A surface that mixes charged side chains with exposed hydrocarbon poses a double problem: a binder must cover the nonpolar patches while compensating any charges it removes from water. The target here, a betaproteobacterial protein of the bacteriocin-protection, YdeI or OmpD-associated family, presented such a surface across helices, strands and loops.

Target sequence: MPQPPADPVLRCTATLARKDPRLPVYVVIPHAVVALWELQATTVVEGSANGHALGRRTLKRWDASPKSPWFLEFTAPWCKSAGVAVGDALQLELTRADTEVPAELQALLAQAPQLAAAWKKRSDALRRAAMEHIRAGKSASTRERRAALLAQQLRDGL

Starting minibinder, 63 residues: MKLTKKEKEELIEELNGELSFMLSVVYDEIIEEYGYSEELRIIFVDIEKASYEKVKKLVEKIK

The two are predicted to dock like this:
């Protein structure tokens, strides 16, 4: 597997917030902090917060402005395991995650040119979410099943 | 055919995973076009919760 050039590590402090009890907690990262990455769209990141591993998470644009800040959401289980709550500062250490197509899906795409073409035509949001969904499978059989279901959806014109 | 309790739990987990995947695609496409909205985020959280509850209820009824 080829190694991409190292991305700059993003290091910052951000405060956990929540605007509504129905919403996940989040942090906002100012534009000036993320500017080195020159983000164009929602991006998968990984790294740590307060030394606790984050796993892969989606960094999303806060608004439509050219200098929009970006945000990460956190689940209640993660916050509990990390011992943090709304109002706490998080010491973030982030990199952009690998965007390679998961092996299980890549194998199917390599076998079927029509499938590969359909995949390339899908939106960035669909491709990103599908790849994360497949990666999140805990077993090889789950990841293979998720890739096969996606392939069927692509064949059906979804 | 019959499903064990463990098989029902696995089915619920997989169905919830597929639903969450599709909801995230729709949500991300909307926010990338129109921007973040708390009201929209609440709607999607509520839809996700209702879907999970319905899936659990239906799968638990399988004999």
């Amino acid at each position: 597997m080829p190694q991409p050039p190292a991305d700059p590590v993003l290091r910052c402090t951000a405060t956990l917030a929540r605007k509504d009890p129905r919403l996940p907690v989040y942090v906002v990262i100012p534009h000036a902090v993320v500017a080195l990455w020159e983000l164009q769209a929602t991006t998968v990141v990984e790294g740590s917060a307060n030394g606790h591993a984050l796993g892969r998470r989606t960094l999303k644009r806060w608004d439509a402005s050219p200098k929009s800040p970006w945000f990460l959401e956190f689940t209640a289980p993660w916050c509990k395991s990390a011992g943090v709550a709304v109002g706490d500062a998080l010491q973030l250490e982030l990199t952009r995650a690998d965007t390679e197509v998961p092996a299980e899906l890549q194998a199917l795409l390599a076998q079927a040119p029509q499938l590969a073409a359909a995949w390339k035509k899908r939106s960035d949001a669909l491709r990103r979410a599908a790849m994360e969904h497949i990666r999140a499978g805990k077993s090889a059989s789950t990841r293979e099943r998720r890739a096969a279901l996606l392939a069927q959806q692509l064949r059906d014109g979804l | 055919m019959k499903l064990t309790k463990k098989e029902k739990e696995e089915l619920i987990e997989e169905l919830n995973g597929e639903l969450s995947f599709m909801l995230s695609v729709v949500y991300d496409e909307i926010i990338e076009e129109y921007g973040y909205s708390e009201e929209l985020r609440i709607i999607f959280v509520d839809i996700e919760k209702a879907s999970y509850e319905k899936v659990k209820k239906l799968v638990e009824k399988i004999k």

All structures and binding changes described here were computed, not measured.

The binder's first helix laid F21 against target A129, A130 and H133, and V25 against target L126, while E14, D28 and E32 paired with basic side chains. In the connecting loop, Y36 met target W62 and F71. The second helix set E38, R41 and I42 against the target loop spanning K19 to P24. Each candidate was made from, and compared with, the best design so far, called the reference.

The first candidate combined E13Q, E14H, V25W and D28L, and its predicted binding was judged far worse. In the reference, E14 formed salt bridges with target R145 and R146, and D28 with target K60 and R128, while E13 only grazed target K138. The candidate could not be placed reliably on the target. Lost charge pairing or crowding by tryptophan at target L126 may have been responsible.

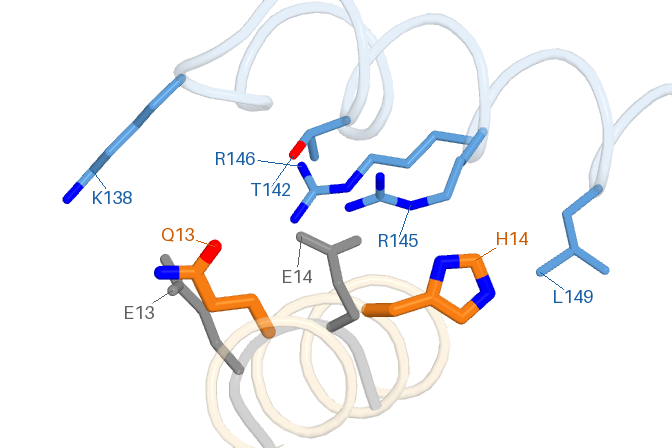
E14H and E13Q are shown near target K138, R145 and R146, with old side chains gray, new ones orange and target residues blue. These views use one predicted model apiece and draw its polar contacts as dashes; the text follows the consensus of the predictions, so the two can differ.

With E38R, affinity was expected to stay about the same. The glutamate had paired with target K19; the arginine paired with target D20 instead, but also approached the like charge of target R22. A loop bearing both charges could apparently accommodate either sign. The starting design remained the reference.

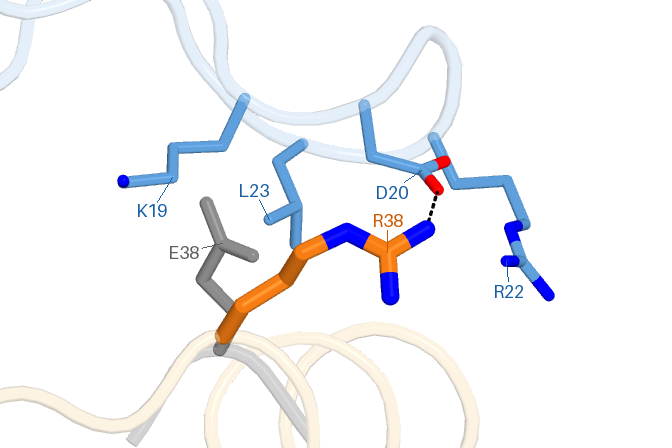
E38R is shown beside target K19, D20, R22 and L23.

In the I42L candidate, the binder's modelled hold was stronger. Both isomers rested against target D20, R22 and L23, so the contacts alone did not explain the gain. Leucine branches farther from the backbone and generally suits a helix better, which may have helped. This candidate became the reference.

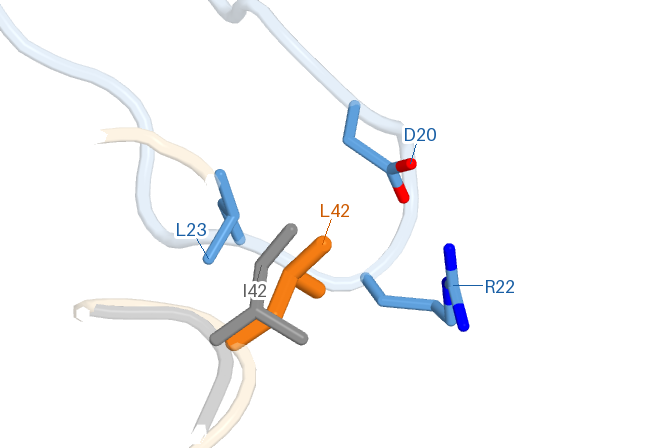
I42L is shown against target D20, R22 and L23.

Incorporating L42K was predicted to reduce affinity. Lysine gained a salt bridge with target D20 but stopped packing against target R22, and binder E18 lost contact with target L149. An exposed ion pair, competing with water, probably did not repay the loss of leucine's nonpolar fit. Leucine was retained.

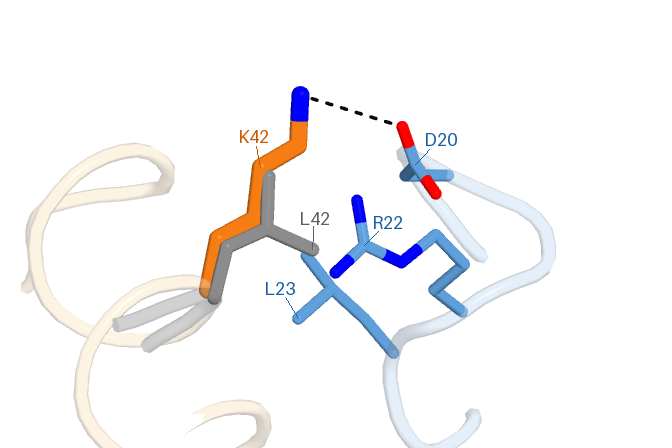
L42K is shown against target D20, R22 and L23.

With F21T, I31D, Y36F and L42D, the binder was predicted to hold the target far less firmly. No dependable arrangement of the complex emerged. The mutations removed the ring lying on target A129, A130 and H133, deleted the loop tyrosine's hydroxyl, and put carboxylates where hydrocarbon had met target K60 and L23. Loss of nonpolar packing was a plausible cause, though no single mutation could be blamed.

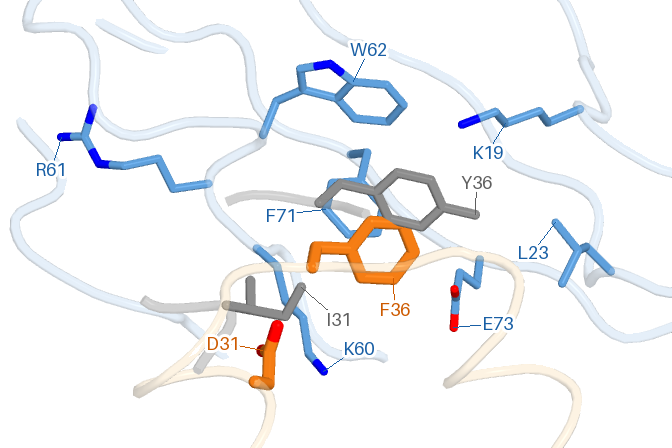
Y36F and I31D are shown near target K60, W62 and F71.

The candidate bearing D28N, E29R, E32V and R41D was judged far worse in computed binding. Its position on the target was uncertain. In the reference, D28 and E32 shared target R128, E29 hydrogen-bonded to target S123, and R41 paired with target E73. Neutralizing or reversing these charges probably undid the electrostatic match across the middle of the interface.

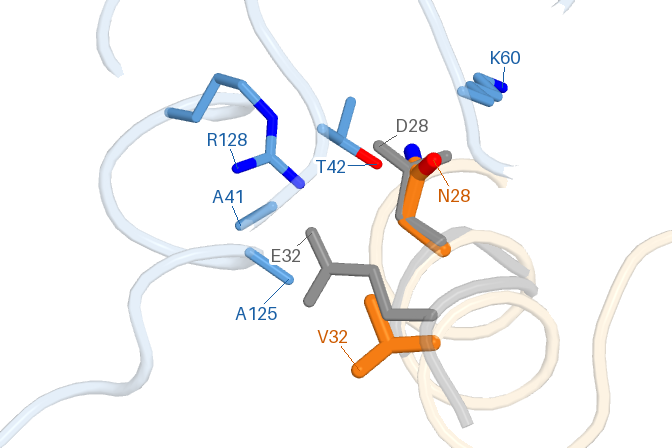
E32V and D28N are shown near target T42, K60 and R128, with the candidate laid onto the reference's pose.

With G17A, E18Y, S24T and I31Q, all in the first helix, affinity was expected to increase. Q31 kept isoleucine's contact with target K60, reached target F71 and hydrogen-bonded to the backbone of target R61. Y18 still lay against target L149 but gave up glutamate's hydrogen bond to target H133. A17 and T24 made only glancing contact, although alanine may have steadied the helix. Elsewhere, E14 released target R145 and L42 left target D20. The gain could not be assigned to one mutation, and all four entered the new reference.

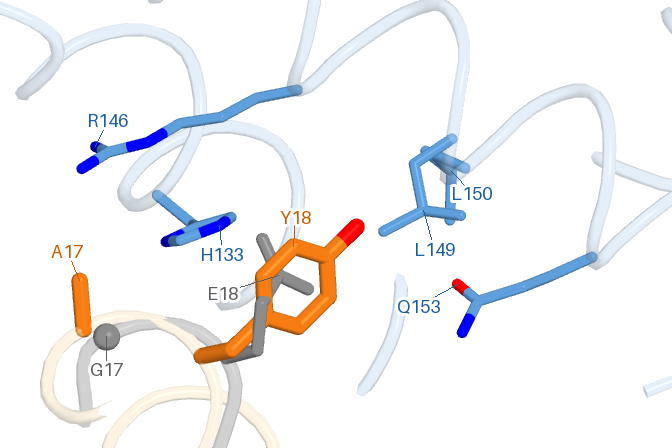
E18Y and G17A are shown near target H133, R146 and L149.

In the E38V candidate, the predicted hold was essentially unchanged. Valine touched target K19 but no longer target L23, while binder L42 regained target D20. The carboxylate at position 38 thus seemed dispensable, though the reference kept it.

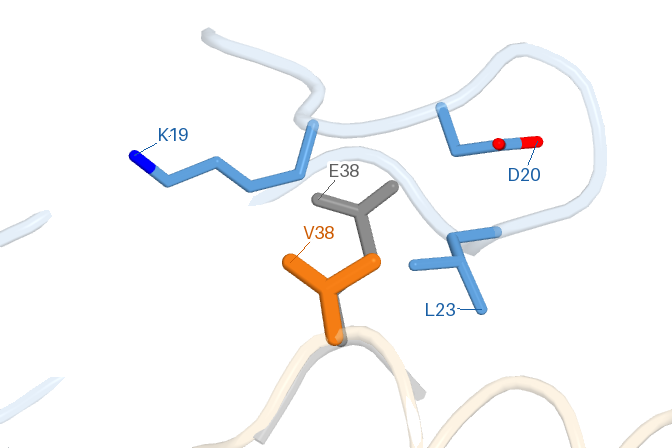
E38V is shown beside target K19, D20 and L23.

Incorporating E29D, E32L, G35Q and E38R was predicted to reduce affinity sharply. The shorter D29 lost the hydrogen bond to target S123, and L32 kept neither the hydrogen bond to target T42 nor the salt bridge with target R128. New contacts, including Q35 with target D63 and R38 with target D20, did not compensate. Because E38R alone had been neutral in the starting design, the losses at positions 29 and 32 were the likelier causes.

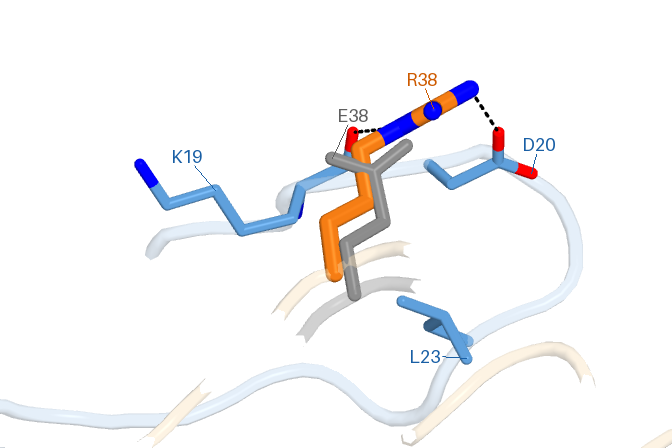
E38R is shown with target K19, D20 and L23.

With A17G, Y18A, Q31K and E38M, the modelled binder held the target much less firmly. K31 and M38 preserved their predecessors' contacts, but A18 could not reach target L149, and binder Y36 lost its packing and backbone hydrogen bond with target W62. These losses, perhaps with a helix loosened by glycine, could account for the decline.

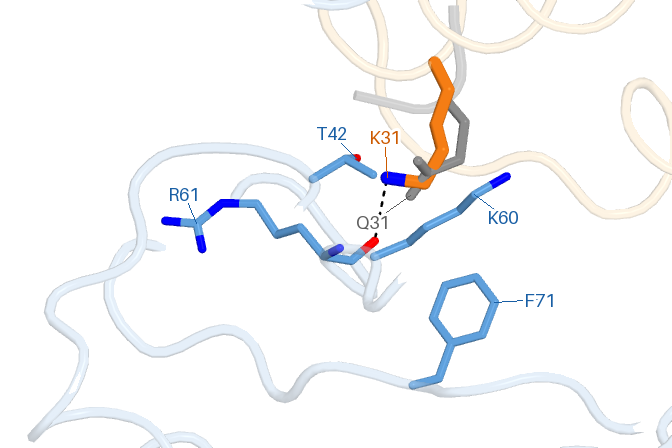
Q31K is shown among target T42, K60, R61 and F71.

The combination of A17W, E33D, Y36E and R41P was judged far worse in predicted binding. It yielded no trustworthy pose. Y36 had lain against target K19, W62 and F71, and R41 against target L23 and P24 while pairing with target E73. Besides removing these side chains, the mutations put proline in a helix and a bulky ring near target H133, either of which could have been disruptive. E33 had made no lasting contact.

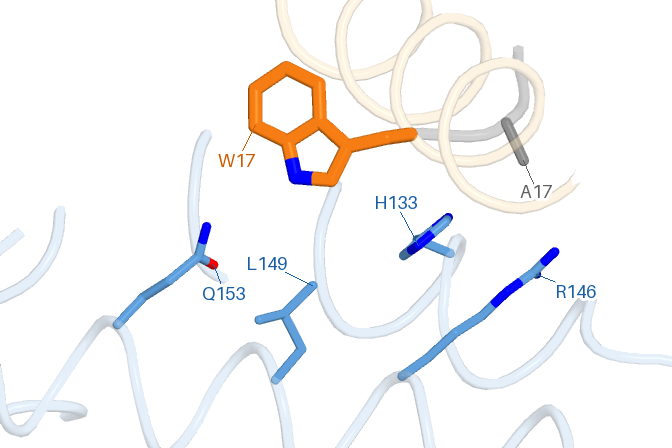
A17W is shown near target H133, R146 and L149, with the candidate laid onto the reference's pose.

After E38D, expected affinity stayed roughly level. Aspartate kept the contacts with target K19 and L23 and formed a salt bridge with that lysine, while E29 slipped from target A125 and Q31 from target F71. The added ion pair brought no evident net benefit, and the mutation was not kept.

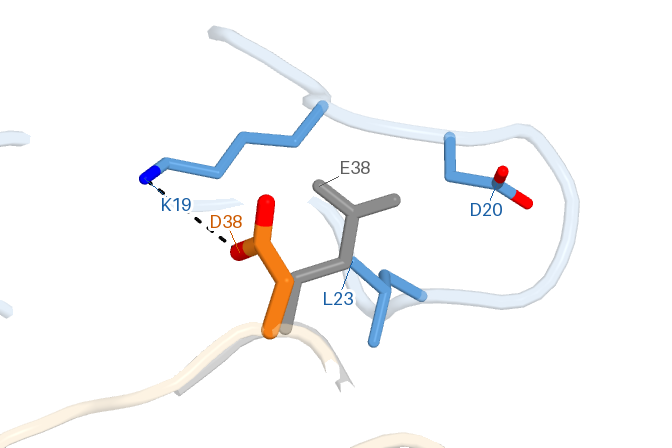
E38D is shown beside target K19, D20 and L23.

In the candidate with A17V, Q31F, Y36W and L42V, the computed hold was far weaker. V17 gained packing against target H133, and V42 kept leucine's partners. Both new rings touched target F71, but F31 lacked the hydrogen bond to target R61, and W36 lost both packing and backbone pairing with target W62. The larger ring may have unseated the binder's loop, although its effect was not isolated.

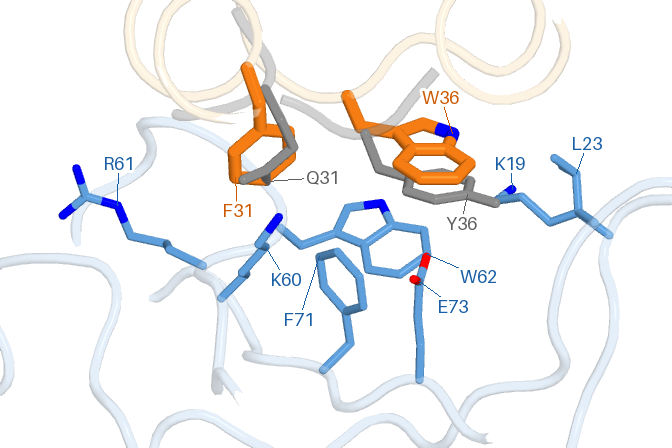
Y36W and Q31F are shown near target K60, R61, W62 and F71.

Incorporating S51G was predicted to leave affinity much as it was. Neither residue at this second-helix position made persistent contact with the target, and the reference stood.

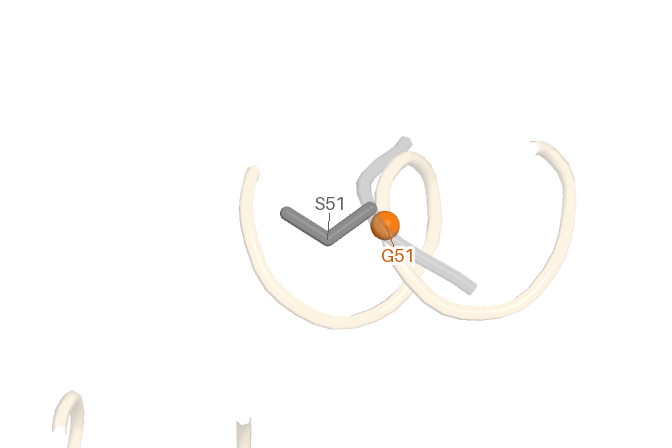
S51G is shown with no target residue close enough to be drawn.

With Y18D, V25E, E38F and L42I, the binder was expected to hold the target far less firmly. D18 hydrogen-bonded to target H133 and paired with target R145, E25 paired with target R122, and F38 and I42 both added contact with target D20. Yet position 18 no longer covered target L149, and a carboxylate now lay against target L126. The new ion pairs may not have repaid the cost of charge beside these leucines, and undoing I42L may have contributed.

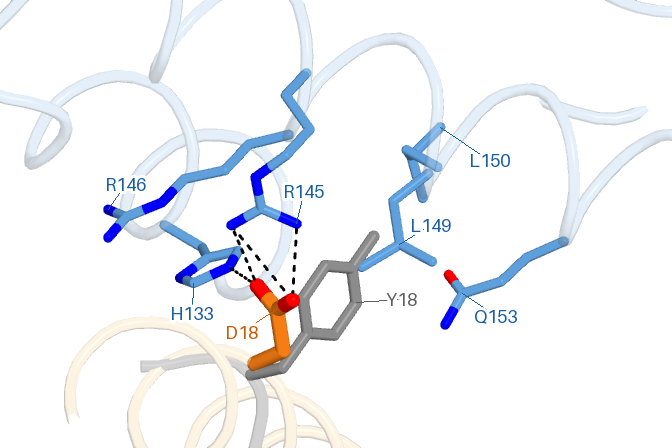
Y18D is shown near target H133, R145 and L149.

The V55I candidate was judged about equivalent in predicted binding. Like valine, isoleucine at this second-helix position had no stable partner on the target, and it was not adopted.

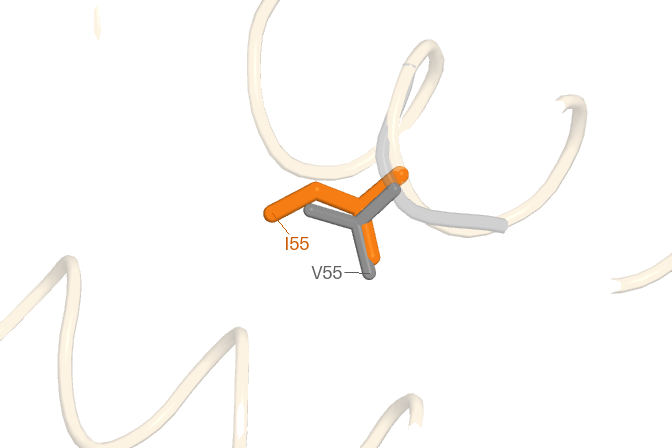
V55I is shown with no target residue within drawing range.

With Q31V, E38A, L42I and D46E, affinity was expected to change little. V31 lay against target K60 and F71 without bonding to target R61, suggesting that this hydrogen bond was not essential. A38 retained target K19, I42 added target D20, and E46 merely brushed target R22. Since leucine had earlier outperformed isoleucine, opposing effects may have cancelled. The reference was unchanged.

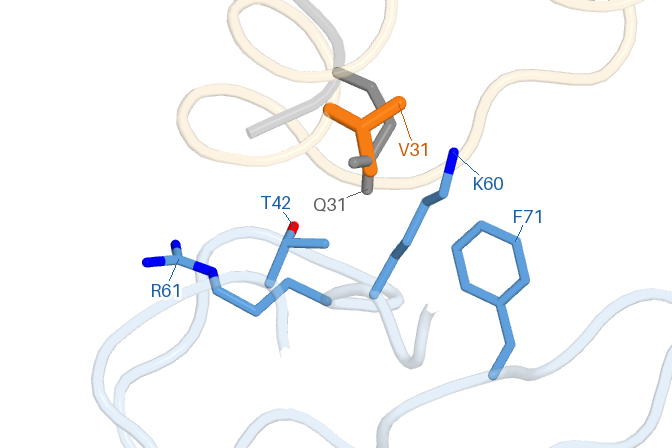
Q31V is shown among target T42, K60, R61 and F71.

In the K63N candidate, the modelled hold was about the same. The binder's terminal residue stayed clear of steady contact in either form. Salt bridges appeared from E13 to target K138 and from E14 to target R145, without evident benefit, and the mutation was not carried forward.

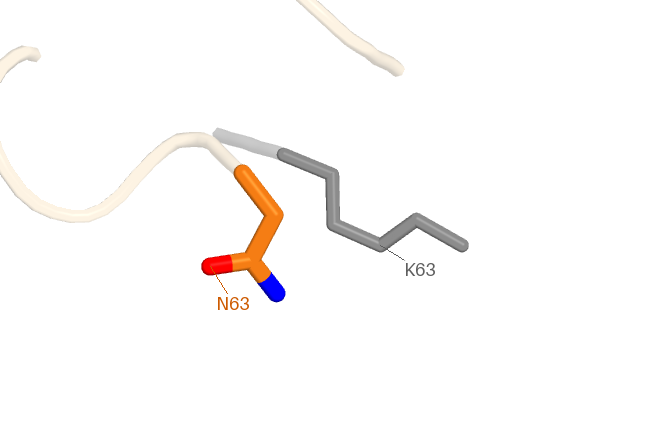
K63N is shown with no target residue near enough to appear.

The best design therefore carried G17A, E18Y, S24T, I31Q and I42L. Its predicted binding was far better than that of the starting design, and its interface was modelled with confidence.

Final sequence: MKLTKKEKEELIEELNAYLSFMLTVVYDEIQEEYGYSEELRLIFVDIEKASYEKVKKLVEKIK

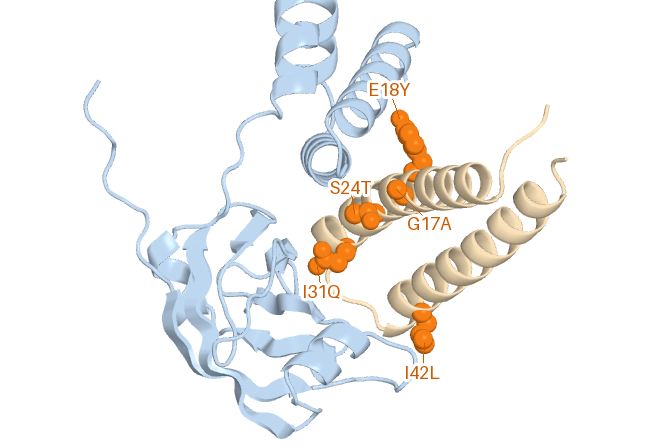
The whole final complex is shown with the target pale blue, the binder pale orange and the side chains that differ from the start as orange spheres.

The predictions favored a first helix that covered the target's nonpolar patches: Y18 on target L149, F21 on target A129, A130 and H133, and V25 on target L126. They also favored acids at binder positions 28 and 32 around target R128, glutamate at 29 for target S123, and arginine at 41 for target E73. Position 31 was served by glutamine, or apparently valine, against target K60 and F71, and position 36 by tyrosine against target W62. These preferences were inferred from grouped mutations; only leucine at 42 gave a gain in isolation. Position 38 accepted acidic, basic and nonpolar side chains, and the mutations at 51, 55 and 63 mattered little. The predictions argued against charge at 42 and, less directly, against acids on the nonpolar patches, stripping the central charge pairs or pulling the loop from target W62. An extra salt bridge was not in itself a sign of better predicted binding.